Q: The target is an Rrf2 family transcriptional regulator from uncultured Marvinbryantia sp.

Target sequence: MKVGTQFSIAVHAMLMVAYFPEVKITSEVVAQSVGCNPVIIRNAFAKLKRANLLLTKSGKGKTELARSADEISLWDIYSAIEGPDAEFIFKIHTGTSGICPVGSQICDILREHLTTAANAMKNELSAIKLSDLKNELNHKKPEK

Starting antibody Fv, with heavy (H:) and light (L:) chains each numbered sequentially: VH: QVQLVQSGAEVKKPGASVKVSCKASGYTFTGFEMSWVRQAPGQGLEWMGVIDPDGDASYAQKLQGRVTMTTDTSTSTAYMELRSLRSDDTAVYYCARVNPWSYDVWGQGTTVTVSS VL: DIQMTQSPSSLSASVGDRVTITCRASEDIEILLSWYQQKPGKAPKLLIYAADDLETGVPSRFSGSGSGTDFTLTISSLQPEDFATYYCQQLKRKGTFGQGTKLEIK

Predicted structure:
Amino acid sequence: MKVGTQFSIAVHAMLMVAYFPEVKITSEVVAQSVGCNPVIIRNAFAKLKRANLLLTKSGKGKTELARSADEISLWDIYSAIEGPDAEFIFKIHTGTSGICPVGSQICDILREHLTTAANAMKNELSAIKLSDLKNELNHKKPEK
Amino acid sequence: QVQLVQSGAEVKKPGASVKVSCKASGYTFTGFEMSWVRQAPGQGLEWMGVIDPDGDASYAQKLQGRVTMTTDTSTSTAYMELRSLRSDDTAVYYCARVNPWSYDVWGQGTTVTVSS
Amino acid sequence: DIQMTQSPSSLSASVGDRVTITCRASEDIEILLSWYQQKPGKAPKLLIYAADDLETGVPSRFSGSGSGTDFTLTISSLQPEDFATYYCQQLKRKGTFGQGTKLEIK
């Protein structure tokens, strides 16, 4: 599992598309805002388009949200970046010995607890909409 | 080093047209919009319009019909043409690279003088 | 079109003074406001974007605040090099500018 910067960069990119609907948002513009190489943004855009979170109008190349910001959750973005195995946040080793009391039981014991933790993460990310983050930007608190 | 270099000063008669160029370097030209802003002597900055990477332009209402903005991606150059010039079009004309949050790079300006 | 109204149109101040310039938008522009400094014969220079974020290389005596329709540029301790005209610009739609504030050093 790589809960690295790919997810947060994708959220950043999606938020820019949502926040600036009157401006063509390109991978170069997003990369300038993120502080990264534009290739990283193009890769994120490709994953987000495949997941039907972004679209490009035919013939114009303008990137837009495929659905309302109210309808896009952080879980949707996470799933787009992680792909088909997004729900398997934790990996558990296999092939343990059946003759040891620990080896015969550990995978089942861990699986139950890790599934509960993964479901909690999914539920929390699903409750946060892209529009919620956009509204937080609009109500930015003064720093001191 | 991101640069915008504009064409030289122009002197025109009323009724003529002017076409100012803005050559970009140091960045991917098609990744950013370009805006044109003018400033009459002793006056403030006046937004004229913006052209996006696909060549679609939006203009200030008072200039609609007299201004055309274009790009040539093969030379990384933006153009602004103002037609039917009047004496009150005398100004310094700037191009500026557009980010959604700011105009971060400006050309040096092109003085256009309209006089009889 | 979104109209931007700056206040005051001009002001005089002494070195070391705290100076405040305001900008009002005719409609909600969220945080999409930038501030520029312009000296005679020069192109405008970006000072602040997104209402309160300083551009790289801008001295920390410059600060911005506000959201929605009311915005403020503050210079906490005026320096001789701050003699200039200051412009706000909204970037929500069509990028219009305020009329400018000329700052003169007494």

A: Every structure and binding outcome here is a prediction from modelling, not a measurement.

Q: Is H:D54I good or bad for binding?

A: Very bad, by prediction. In CDR-H2, H:D54 forms a salt bridge with target K24 and rests against K60. Isoleucine offers these lysines no opposite charge, which probably explains why the variant has no reliable pose. The starting design remains the baseline.

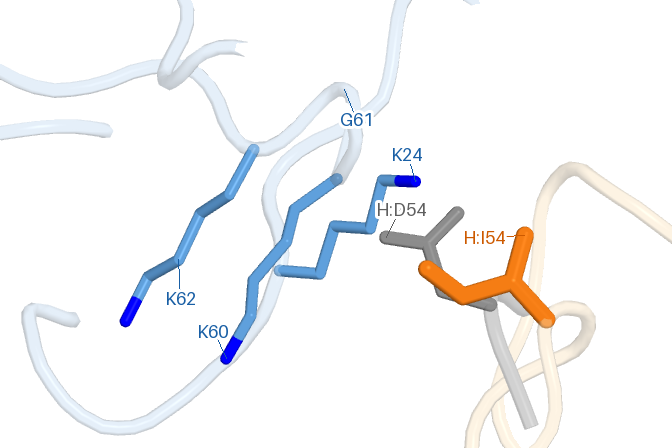
H:D54I overlaid on the earlier pose near target K24 and K60, with the old side chain gray, the new one orange and target residues blue. The close-ups each come from a single predicted structure, whose polar contacts are dashed; a bond that most other predictions lack is treated as absent in the text.

Q: Would you expect H:N99L with L:E55Q to destabilise the complex?

A: No, it is predicted to be stabilised, and the pair enters the baseline. In CDR-H3, H:N99 grazes target V29 and Q32, while leucine grazes only Q32. Position L:55, in CDR-L2, makes no lasting contact either way. The contacts do not explain the gain, and neither substitution can be credited alone.

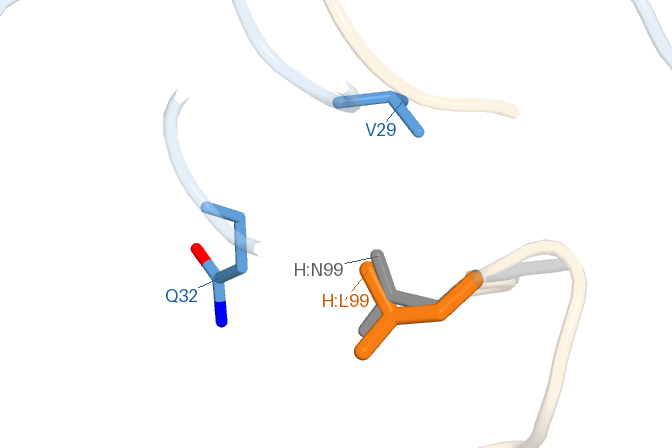
H:N99L beside target V29 and Q32.

Q: What do H:G31N and H:P100L together do to binding?

A: Decline, and the predicted drop is large. H:G31 in CDR-H1 makes a backbone hydrogen bond to target T26, and H:P100 in CDR-H3 nestles against F20, V23, I25 and V29. No dependable pose emerges for the variant. Glycine and proline both shape loops, so either replacement could disturb the fit. The baseline stays.

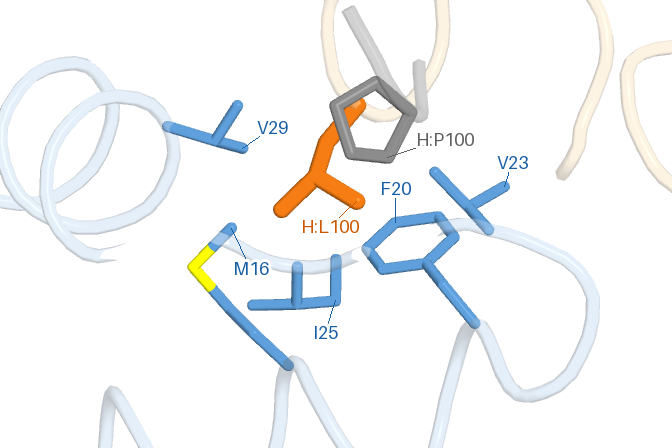
H:P100L overlaid on the earlier pose near target F20, V23, I25 and V29.

Q: After H:F32W and H:P100H, does binding go down?

A: Yes, it is predicted to fall steeply, so neither is kept. H:F32 in CDR-H1 lies against E28 and V29 on a target helix. Tryptophan adds bulk there, while histidine brings a polar ring to the hydrophobic patch around H:P100. Either could spoil the packing, but the variant cannot be placed with confidence.

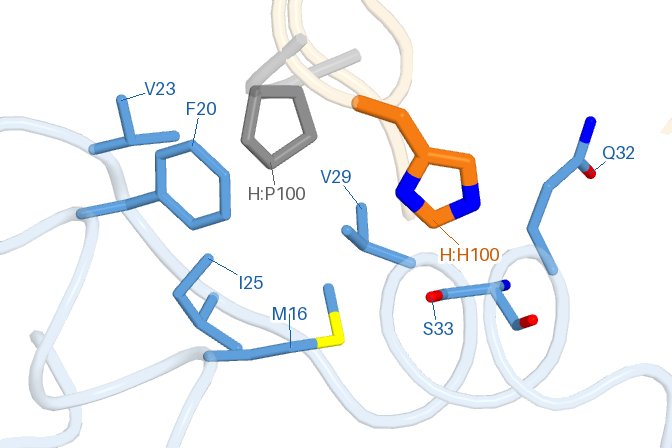
H:P100H overlaid on the earlier pose near target F20, V23, I25 and V29.

Q: Does L:D52E hold the target more firmly than the baseline does?

A: No, about as firmly in the model, and it is not adopted. The longer glutamate keeps the charge but loses this CDR-L2 position's salt bridge to target K140. That bridge, near the target's C-terminus, seems to contribute little.

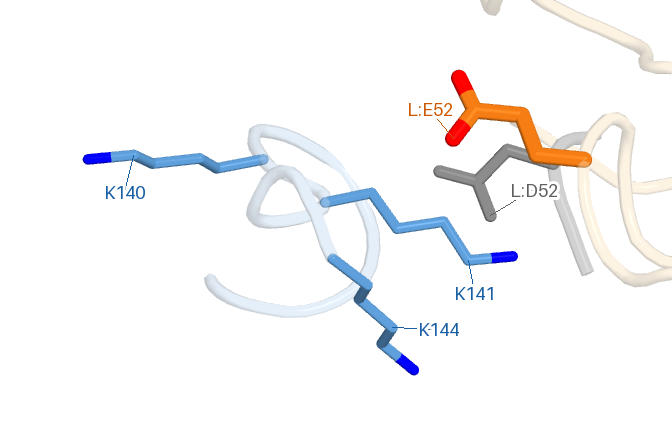
L:D52E near target K140 and K141.

Q: Is the L:A50S variant a stronger or weaker candidate?

A: Neither; it is predicted to be about equivalent. Alanine in CDR-L2 brushes target K140, and the slightly larger, polar serine brushes K141 instead. L:E30 also loses its packing against target N138, at little apparent cost. The baseline is unchanged.

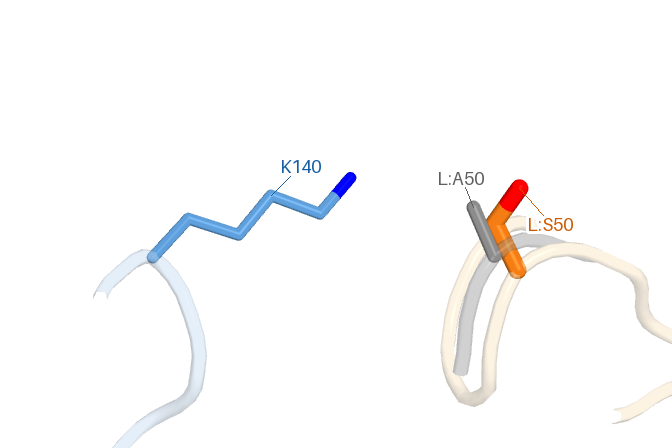
L:A50S beside target K140.

Q: Is H:P53T with L:A50S good or bad for binding?

A: Good, by prediction, and both join the baseline. H:P53 in CDR-H2 has no persistent contact at this stage, whereas threonine sits against target T26. Nearby, H:D56 gains a salt bridge to target K24. L:S50 only skims K140, and L:E30 and L:L32 lose packing on target N138 and Y19, respectively. Since L:A50S alone is neutral, threonine probably drives the gain, perhaps by freeing the loop from proline's constraint.

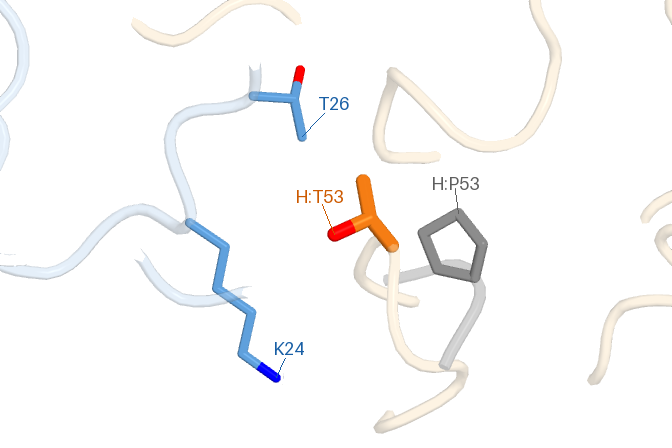
H:P53T beside target K24 and T26.

Q: Would you expect H:R97Q with H:P100L to destabilise the complex?

A: Yes, severely, as modelled, and both are discarded. H:R97, at the base of CDR-H3, only grazes target Q32, while H:P100 fits against F20, V23 and V29. The variant finds no convincing pose. Leucine is hydrophobic too but lacks proline's rigidity, which may matter, though the lost arginine could also be responsible.

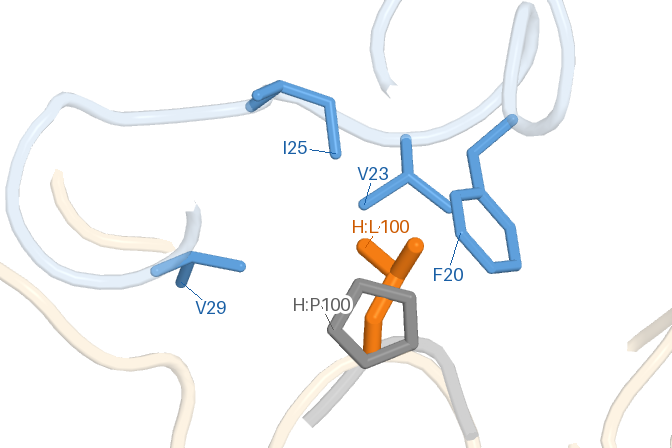
H:P100L overlaid on the earlier pose near target F20, V23 and V29.

Q: What verdict describes the effect of H:T53P with H:W101F?

A: Decline, a steep one by prediction, so the baseline holds. H:W101 in CDR-H3 spans target M16, F20, V29 and S33, whereas the smaller phenylalanine just reaches F20. Restoring proline removes the contact with target T26. H:D52 and H:D56 lose their bridges to target K24, although H:D56 gains one to K60. Both substitutions plausibly contribute.

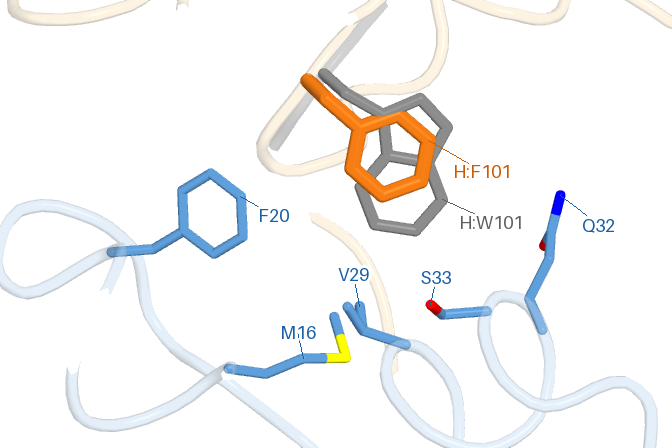
H:W101F among target M16, F20, V29 and S33.

Q: Does binding go down after H:R97N?

A: Yes, sharply in the prediction, with no trustworthy pose, and arginine stays. Its slight contact with target Q32 hardly explains this. Arginine at the base of CDR-H3 often braces the loop, so its role may be structural. Losing it may have hurt the H:R97Q pair too.

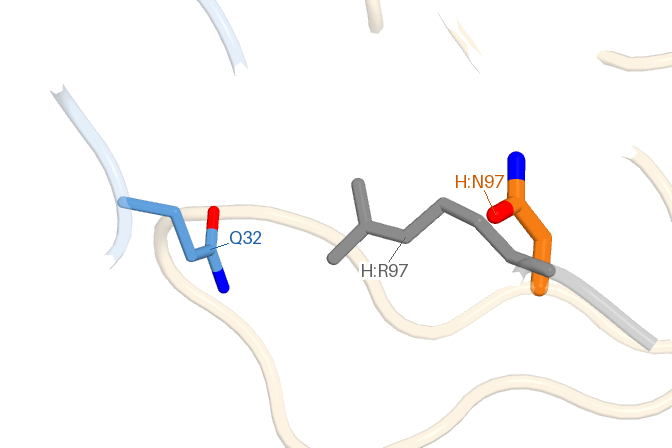
H:R97N overlaid on the earlier pose near target Q32.

Q: Does H:E33Y hold the target more firmly than the baseline does?

A: Yes, more firmly by prediction, and it becomes the baseline. Glutamate in CDR-H1 only skims target V23 and K24. Tyrosine lies against both and hydrogen-bonds to the K24 backbone. A broad ring with a polar tip seems well suited to this loop's nonpolar surface and accessible backbone. Meanwhile, L:D52 shifts its salt bridge from target K140 to K141.

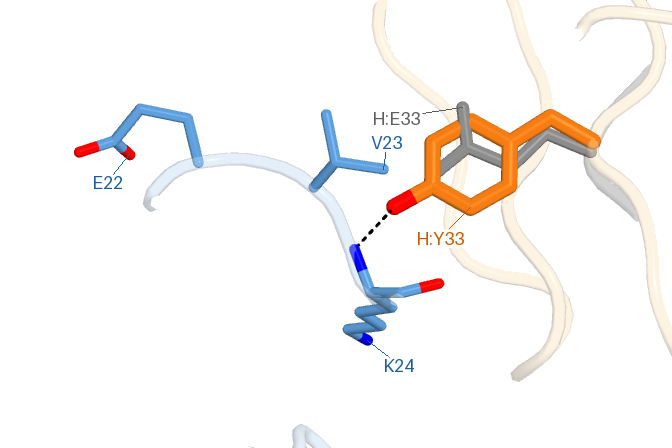
H:E33Y beside target V23 and K24.

Q: Is H:Y33D a stronger or weaker candidate?

A: Weaker, the model suggests, so tyrosine remains. The short aspartate loses the packing on target V23 and K24 and the backbone hydrogen bond, and L:D52 loses its bridge to K141. Despite the nearby lysine, reach and surface area seem more useful here than negative charge.

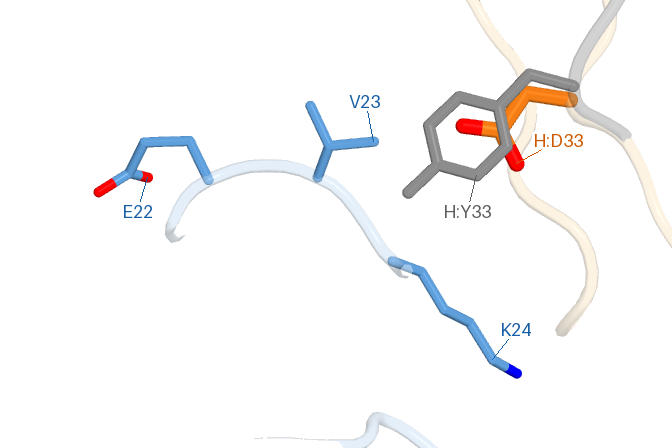
H:Y33D beside target V23 and K24.

Q: Is L:E30S good or bad for binding?

A: Neither, by prediction, and the step is not carried forward. Glutamate in CDR-L1 lightly touches target Y19 and N138, while serine hydrogen-bonds to Y19. That bond may add little because water can satisfy the same groups.

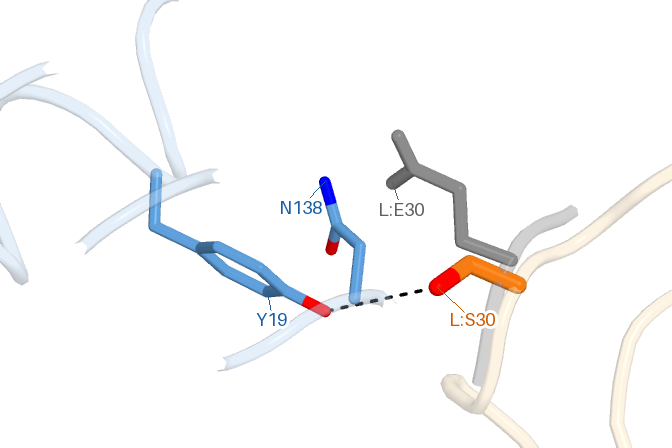
L:E30S near target Y19 and N138.

Q: Would you expect H:D52G with L:D53E to destabilise the complex?

A: Yes, greatly, in the model, and the baseline stands. Glycine removes the packing and salt bridge between H:D52, in CDR-H2, and target K24. In CDR-L2, glutamate fails to keep the L:D53 bridge to K141. The pose shifts: H:P100 and L:E30 gain packing, but H:D54 lets go of target K24 and H:T53 of T26. Disruption around K24 is a plausible cause, though neither substitution is isolated.

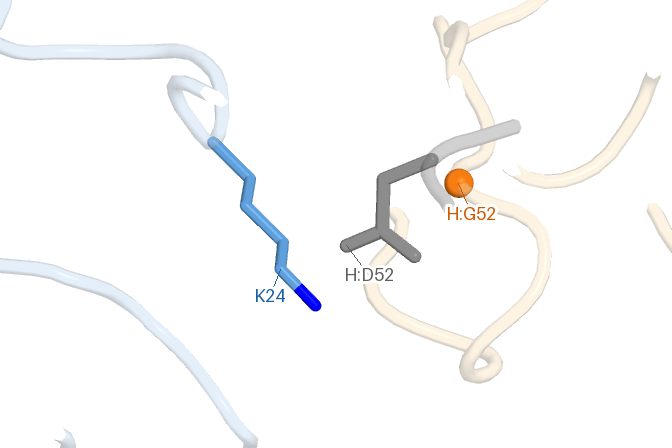
H:D52G beside target K24.

Q: How do H:F32V and L:D53W affect binding?

A: Decline, predicted to be large, and neither is retained. Valine, apparently too short, loses the packing of H:F32 on target E28 and V29. Uncharged tryptophan gives up the bridge to K141 without gaining a stable contact, and L:D52 stops packing against that lysine. The two effects cannot be separated.

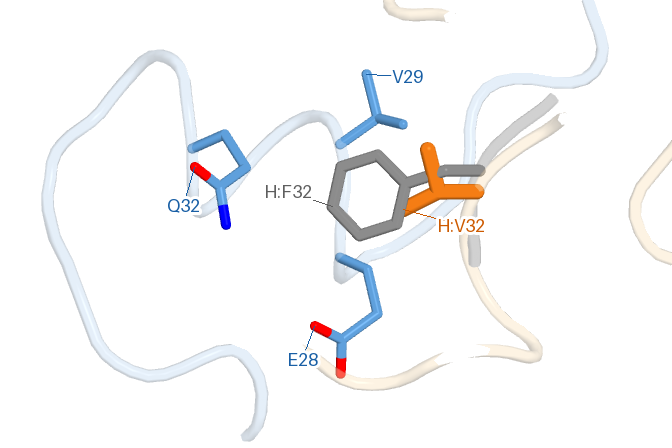
H:F32V near target E28, V29 and Q32.

Q: After H:Y33Q, does binding go down?

A: Yes, it is predicted to drop, and the baseline keeps tyrosine. Glutamine merely brushes target V23 and makes no hydrogen bond to K24. H:D52 loses its bridge to target K24, H:D54 its packing there, and H:T53 its contact with T26, despite added packing by H:P100 and L:E30. Glutamate, aspartate and glutamine all trail tyrosine, suggesting that the ring matters.

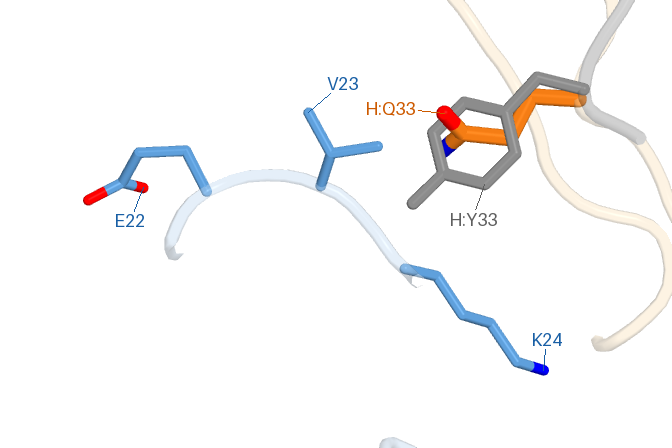
H:Y33Q beside target V23 and K24.

Q: Do H:D52S and L:L32E hold the target more firmly than the baseline does?

A: No, far less firmly by prediction, and both are dropped. Serine cannot replace the salt bridge from H:D52 to target K24. In CDR-L1, glutamate puts a charge where L:L32 meets the aromatic target residues Y19 and F20. Either could be costly, and no credible pose is available to distinguish them.

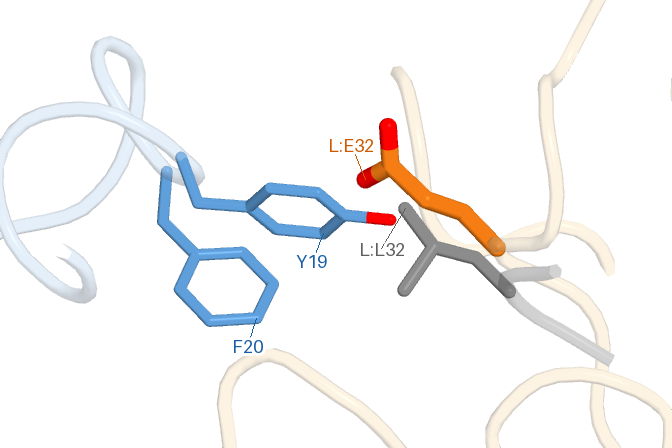
L:L32E beside target Y19 and F20.

Q: Which design is best overall?

A: The baseline reached with H:E33Y, which also carries H:P53T, H:N99L, L:A50S and L:E55Q. It is predicted to bind far better than the start, with a moderately confident interface.

Final sequence: VH: QVQLVQSGAEVKKPGASVKVSCKASGYTFTGFYMSWVRQAPGQGLEWMGVIDTDGDASYAQKLQGRVTMTTDTSTSTAYMELRSLRSDDTAVYYCARVLPWSYDVWGQGTTVTVSS VL: DIQMTQSPSSLSASVGDRVTITCRASEDIEILLSWYQQKPGKAPKLLIYSADDLQTGVPSRFSGSGSGTDFTLTISSLQPEDFATYYCQQLKRKGTFGQGTKLEIK

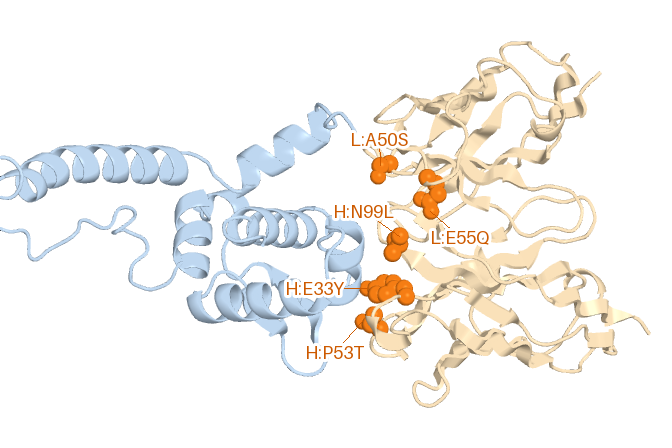
The final complex, with the target pale blue, the binder pale orange and side chains that differ from the start as orange spheres.

Q: What does this target want from a binder?

A: The predictions favor surrounding the target's V23–T26 loop with complementary side chains. Tyrosine at H:33 packs there and bonds to the backbone, threonine at H:53 meets T26, and aspartates at H:52, H:54 and H:56 pair with K24, the last two also reaching K60.

They also favor hydrophobic cover for target M16, Y19, F20 and V29, shared among H:P100, H:W101, H:F32 and L:L32. The case for these four, and for H:D52, rests on contacts and paired substitutions. H:R97 is worth keeping despite its minimal contact.

Light-chain positions L:30, L:50 and L:52 tolerate the modest changes tried, with little predicted gain. The changes to avoid are removing negative charge beside target K24, shrinking the contacting aromatics, and replacing the proline or arginine that probably shape CDR-H3.